Engineer: The target is a bacterial YdcH family protein: MDMSAADPVRDELLKNNQEFRELVHQHEEHEKRLSELQHLSFPSDEEQLEETALKRQKLAIKDEIYAMMHHAQAGH

The starting minibinder is: SPEEEERERLLKILEEIRAELIDLVDYADSIAPQLPEEKAKSIYLKLGLILRVVDIGVRYAEMGDFDDARKLIASLRKGIKRIKAFIAS

Here is the predicted structure of the unmutated complex.
């Protein structure tokens, strides 16, 4: 799955699908928190657990985003 | 195809990282009896978490999300450096 910036299917979903907008928002929030954790020089065990959990959650969010984009293309 | 070549390249890198982590687990096993219990527990926790990130990277490579696979590879390399320093401290 490719083309995030110039993908008309993604643009249509952003305009017309509240669930898709929420997934994109969740992805952005996970990226923000991951960036904060990745700047730590010596993260605690709890911070490392959080970082790994966020990475797994981000994968699940992206998998759902791609699934919704593929379904929007279905019926061609 | 260029896509299949990149996927295989990234999967190979991820498997090499997994092998390095498994070697670190074996090393940890050899030194754990001489370490404080809490340090040994932390070493194994950190190694387990990093190994789980390898699986996430593999999934990104399989999906064709090579940018995120590369980001995780960079994170894994940083994590390995960090755990080696922790073990040595």
């Amino acid at each position: 799955m490719d083309m995030s910036a110039a993908d008309p299917v993604r643009d249509e979903l952003l305009k017309n699908n509240q669930e898709f907008r929420e997934l994109v928002h969740q992805h952005e929030e996970h990226e923000k928190r991951l960036s904060e954790l990745q700047h730590l020089s010596f993260p605690s065990d709890e911070e490392q657990l959080e970082e790994t959990a966020l990475k797994r959650q981000k994968l699940a969010i992206k998998d759902e985003i791609y699934a919704m984009m593929h379904h929007a293309q279905a019926g061609h | 195809s260029p896509e299949e070549e990149e996927r295989e390249r990234l999967l190979k890198i991820l498997e090499e990282i997994r092998a390095e982590l498994i070697d670190l687990v074996d090393y940890a096993d050899s030194i754990a009896p001489q370490l404080p219990e809490e340090k040994a527990k932390s070493i194994y926790l950190k190694l387990g978490l990093i190994l789980r990130v390898v699986d996430i990277g593999v999934r990104y490579a399989e999906m064709g999300d090579f940018d995120d696979a590369r980001k995780l590879i960079a994170s894994l390399r940083k994590g390995i450096k960090r755990i080696k320093a922790f073990i040595a401290s």

Analyst: All structures and binding changes here are computed predictions, with no measurement to confirm them.

Engineer: What does R59G do? That arginine in binder helix 2 rests against target L59.

Analyst: The predicted effect is strongly negative, and the mutant has no reliable docking position. Glycine removes the side chain and tends to loosen helices, so either loss could be responsible.

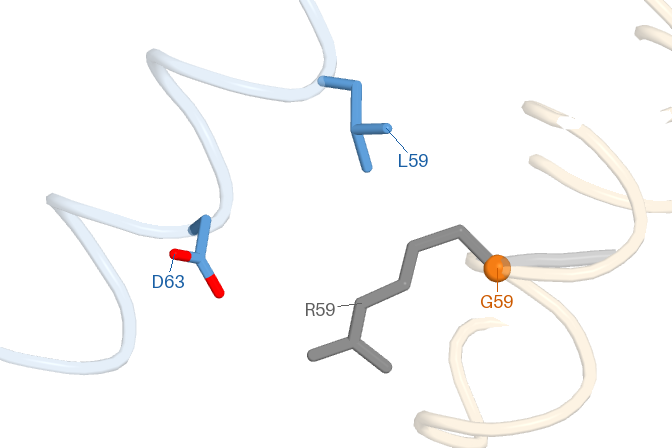
R59G is overlaid on the parent's pose near target L59 and D63, with the old side chain gray, the new residue orange and target residues blue. These views use one predicted model apiece and draw its polar contacts as dashes; the discussion ignores those that don't recur across predictions.

Engineer: One turn along, binder M63 touches target L59 and Y66. How does M63T fare?

Analyst: It underperforms badly in silico, with no convincing complex. Threonine is short and branched near the backbone, so it probably cannot reach the surface that flexible methionine covers.

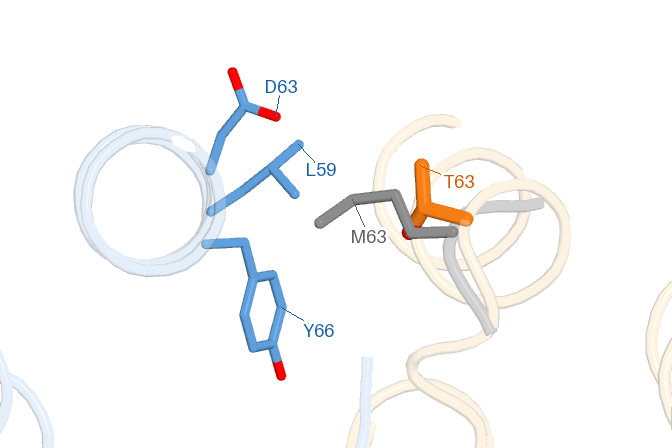
M63T is placed on the parent's pose beside target L59, D63 and Y66.

Engineer: In binder helix 3, R82 lies against P43 in a target loop. What about R82H?

Analyst: Predicted binding is about the same, so R82 stays. Histidine only grazes target S41, which suggests that the proline contact contributes little.

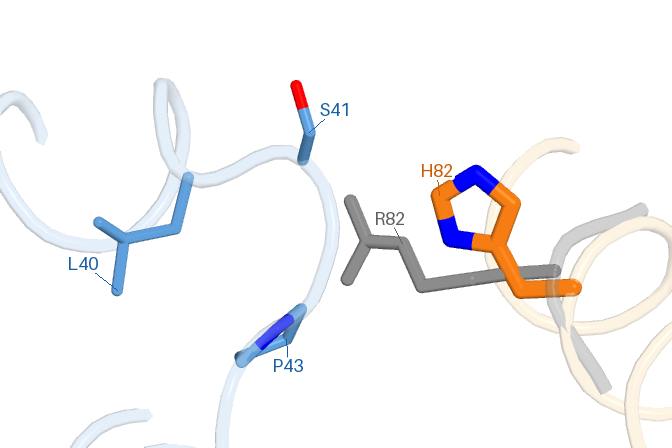
R82H is shown with target L40, S41 and P43.

Engineer: Binder D68, also in helix 3, forms salt bridges with target K58 and K62 but sits near the like-charged E31. What happens with D68R?

Analyst: The predicted effect is large and negative, and the binder's placement becomes uncertain. Arginine might suit E31, but it would face two positive lysines, which probably matter more.

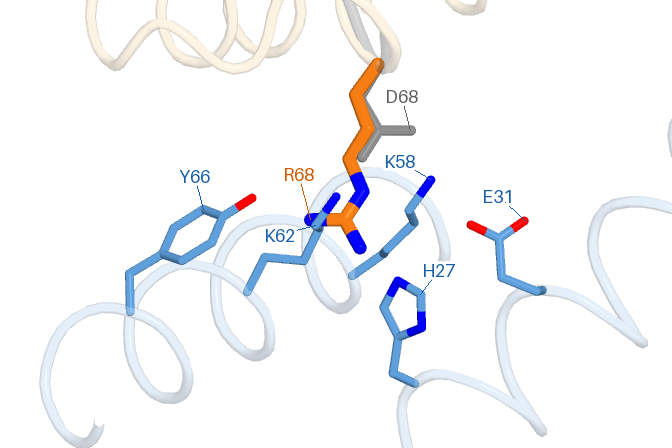
D68R is overlaid on the parent's pose among target H27, E31, K58, K62 and Y66.

Engineer: K46 in binder helix 2 makes a salt bridge with target D45. How does K46R compare?

Analyst: It outperforms the start in silico and becomes the parent sequence. Arginine keeps the bridge, hydrogen bonds to the backbone of target P43 and lies against Q48. Elsewhere, binder S75 gains a hydrogen bond to target Q38. Arginine's longer reach and broader tip may explain the gain.

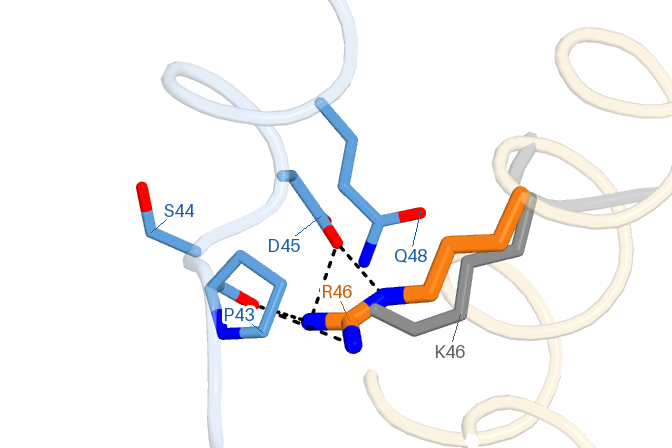
K46R appears beside target P43, S44, D45 and Q48.

Engineer: Y60 in binder helix 2 contacts target L59 and K62 and hydrogen bonds to the L59 backbone. What does Y60N give?

Analyst: This mutant underperforms by a wide margin in silico and yields no trustworthy bound structure. A small polar amide probably cannot replace a ring spread over leucine and the hydrocarbon stem of lysine.

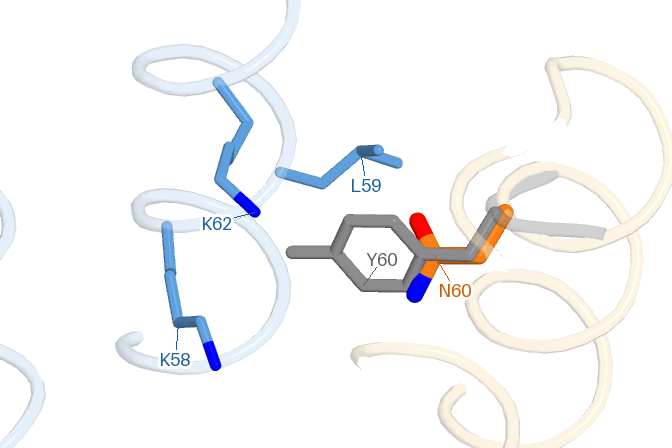
Y60N is set on the parent's pose with target K58, L59 and K62.

Engineer: And R46T, replacing the binder arginine that meets target P43, D45 and Q48?

Analyst: The predicted effect is sharply negative. There is no dependable complex to inspect, so the cause is unclear. Threonine could lose those contacts while offering little nonpolar surface in return.

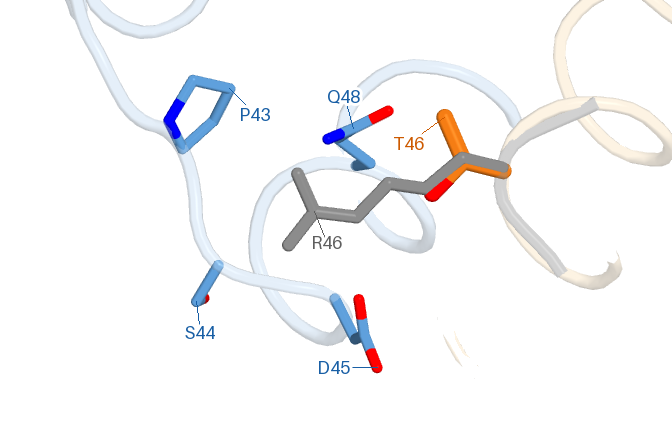
R46T is overlaid on the parent's pose near target P43, S44, D45 and Q48.

Engineer: In the current parent sequence, binder R59 touches target L59 and also pairs with D63. How does R59W do?

Analyst: It underperforms heavily in silico, leaving the binding geometry unresolved. Tryptophan is rigid and uncharged. Taken with glycine, this suggests that the site prefers a long, flexible side chain with a positive tip.

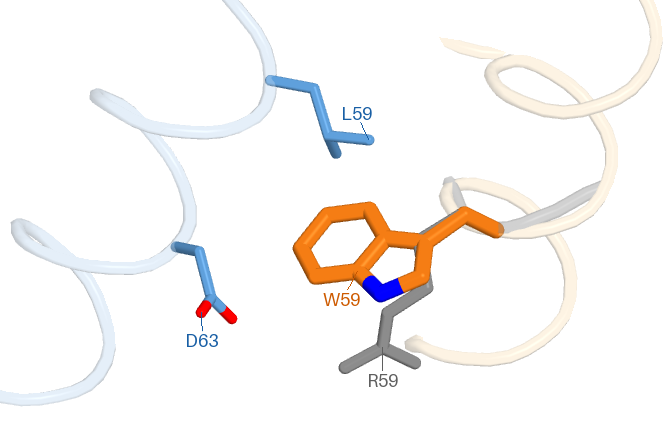
R59W is placed on the parent's pose by target L59 and D63.

Engineer: R52 in binder helix 2 sits close to another positive residue, target R56. What follows from R52N?

Analyst: The predicted effect is positive, and the swap joins K46R in the parent sequence. Asparagine rests on target T52 and hydrogen bonds to R56. The likely benefit is that a compatible polar group replaces a repelling charge.

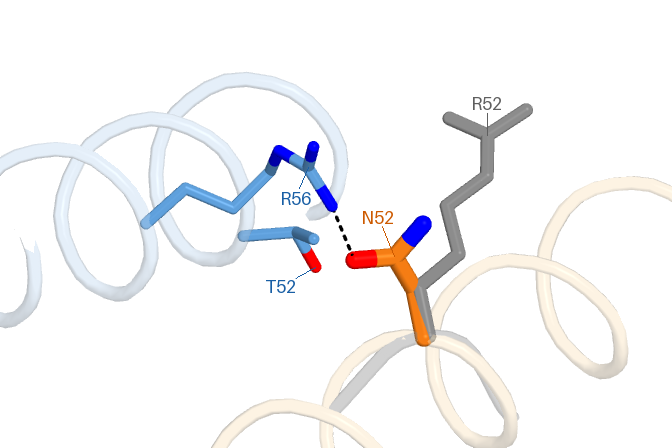
R52N is drawn with target T52 and R56.

Engineer: L72 in binder helix 3 leans on target K55. What does L72E do?

Analyst: The mutant outperforms the parent sequence in silico, so E72 is carried forward. Glutamate still lies against K55 and adds a salt bridge to it. It seems to satisfy both parts of the lysine, the nonpolar stem and the charged end.

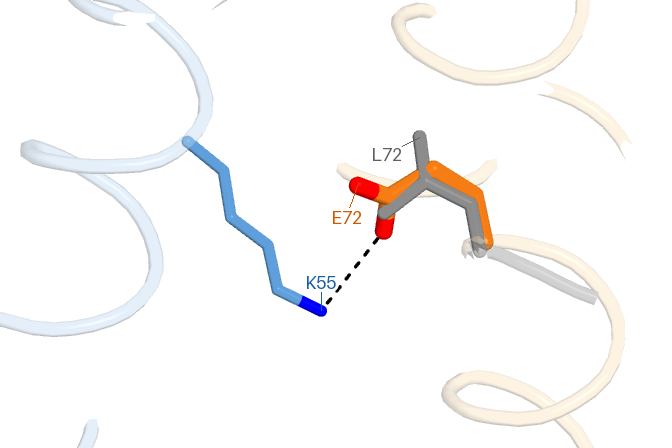
L72E is shown next to target K55.

Engineer: Binder Y60 still covers target L59 and K62. What about Y60R?

Analyst: The predicted effect is strongly negative, with no credible docked arrangement. Arginine gives up the aromatic ring and would bring positive charge near K62, and both changes plausibly hurt.

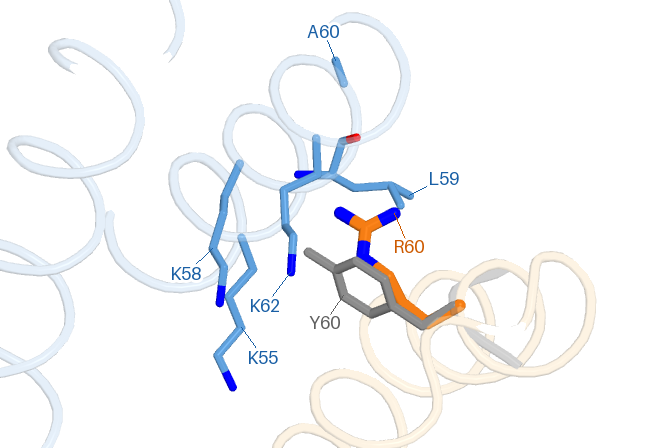
Y60R is overlaid on the parent's pose among target K55, K58, L59, A60 and K62.

Engineer: Binder N52 hydrogen bonds to target R56. How does N52E compare?

Analyst: The two are about level in silico, and N52 is kept. Glutamate touches target T52 and forms a salt bridge with R56, yet gains nothing evident. Removing the original arginine may have been what mattered here.

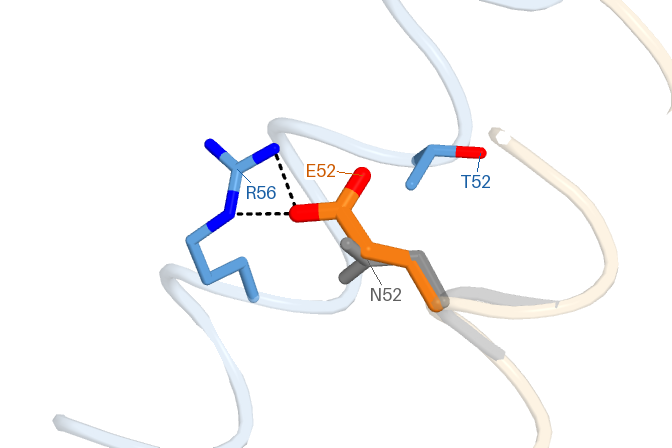
N52E appears with target T52 and R56.

Engineer: What of D68E, where the binder's aspartate bridges target K58 and K62, rests against K62 and remains near E31?

Analyst: The predicted effect is neutral, so D68 stays. Glutamate preserves all those interactions, including the unfavorable closeness to E31. Set beside D68R, this suggests that charge matters more than exact length.

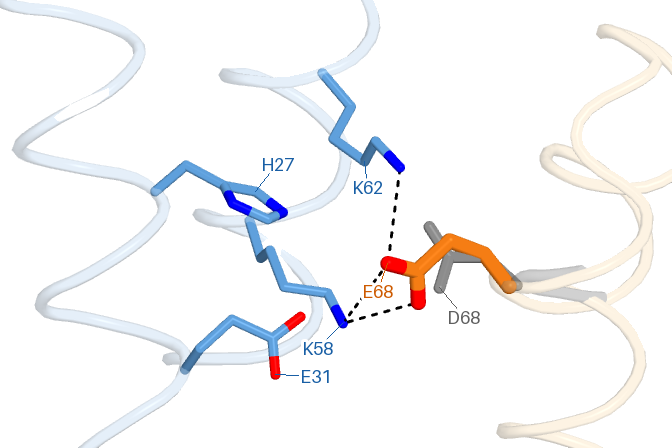
D68E is shown among target H27, E31, K58 and K62.

Engineer: Binder R46 now pairs with target D45 and lies against Q48. What happens with R46V?

Analyst: Predicted binding hardly changes, and the parent sequence keeps R46. Valine retains the Q48 contact without the salt bridge, so that bridge looks dispensable here. Its nonpolar surface may serve better than similarly shaped threonine, but the contacts do not explain so large a gap. The threonine mutant also lacks N52 and E72, which clouds the comparison.

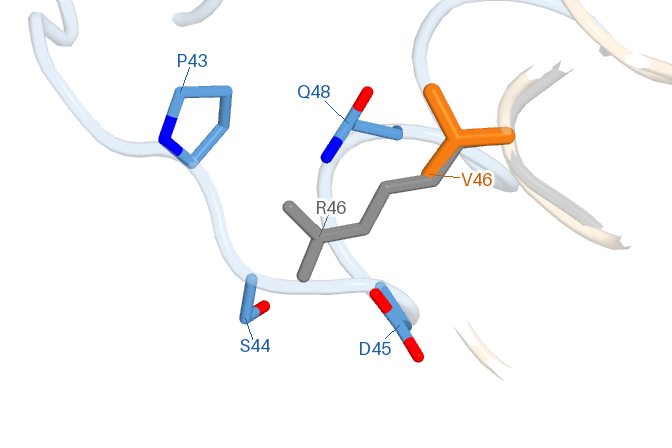
R46V is drawn beside target P43, S44, D45 and Q48.

Engineer: V53 in binder helix 2 touches target K55. How does V53I fare?

Analyst: It roughly matches the parent sequence in silico and is not adopted. Isoleucine meets the same lysine, and its extra carbon apparently finds nothing more to cover.

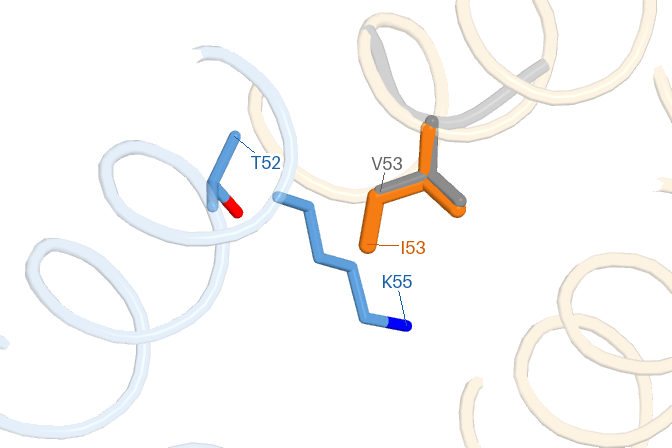
V53I appears near target T52 and K55.

Engineer: I56, on the same binder helix, sits against target K55, R56 and L59. What does I56F give?

Analyst: There is no clear predicted effect, so I56 remains. Phenylalanine keeps those contacts and reaches target T52, while binder K71 comes near the like-charged target K58. These changes might offset each other, or isoleucine may already fill the site well enough.

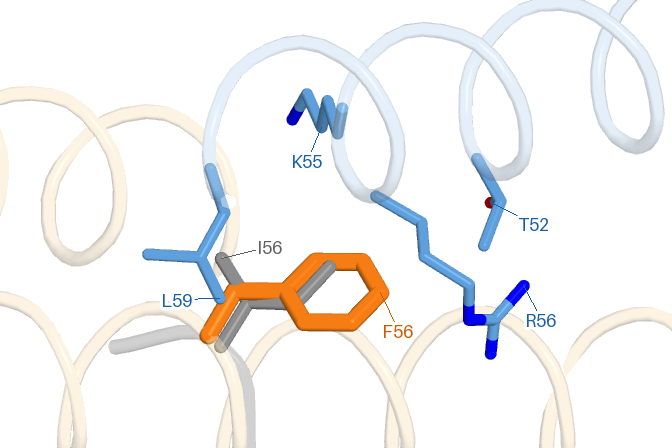
I56F is shown with target T52, K55, R56 and L59.

Engineer: And Y60S, at the binder tyrosine lying over target L59 and K62?

Analyst: It underperforms in silico, and Y60 stays. Serine only brushes L59. Binder D65 now rests on target K62, but binder D68 loses its salt bridge to target K58. The ring may therefore both cover the target surface and help position the neighboring charge pairs.

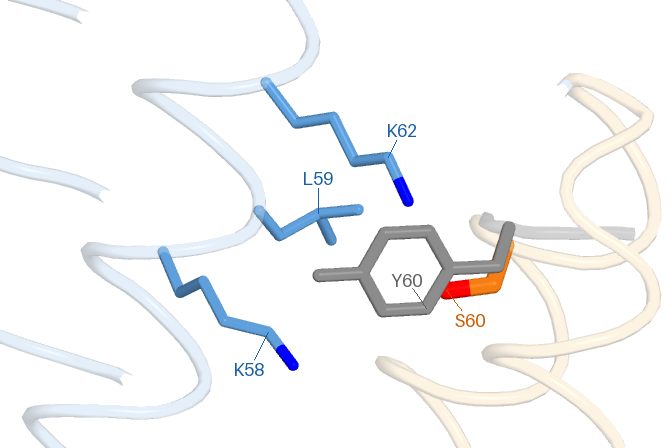
Y60S is drawn near target K58, L59 and K62.

Engineer: Which design ranks highest overall?

Analyst: K46R/R52N/L72E, which far outperforms the start in silico: SPEEEERERLLKILEEIRAELIDLVDYADSIAPQLPEEKAKSIYLRLGLILNVVDIGVRYAEMGDFDDARKEIASLRKGIKRIKAFIAS

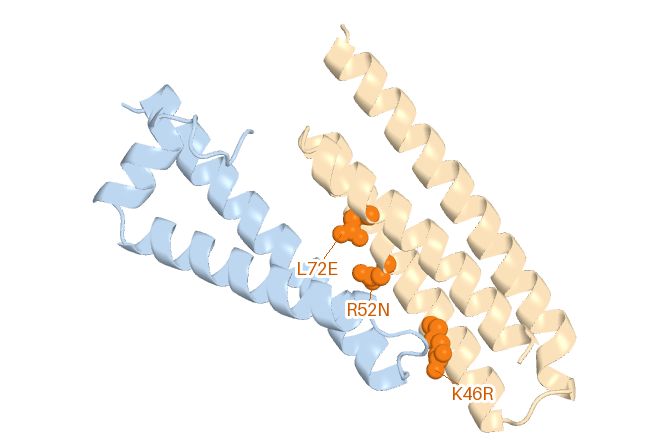
The final complex shows the target in pale blue and the binder in pale orange, with K46R/R52N/L72E as orange spheres.

Engineer: What does this target want from a binder?

Analyst: The predictions favor nonpolar contact along the target's helical face, bordered by complementary charges. Binder helix 2 supplies L45, L49, V53 and I56, with somewhat larger hydrophobic residues tolerated at 53 and 56. The binder residues around target L59 look especially sensitive, favoring arginine at 59, tyrosine's ring at 60 and methionine's reach at 63.

Target K55, K58 and K62 are best matched by acidic partners: glutamate at binder position 72 and either acid at 68, with binder D65 also pairing with K62. Binder position 52 suits a neutral polar or acidic side chain opposite target R56. At binder position 46, arginine is favored over lysine, and valine does about as well in the final background.

The predictions argue against positive charge at binder positions 52, 60 and 68, small polar residues at 46, 60 and 63, and glycine or tryptophan at 59.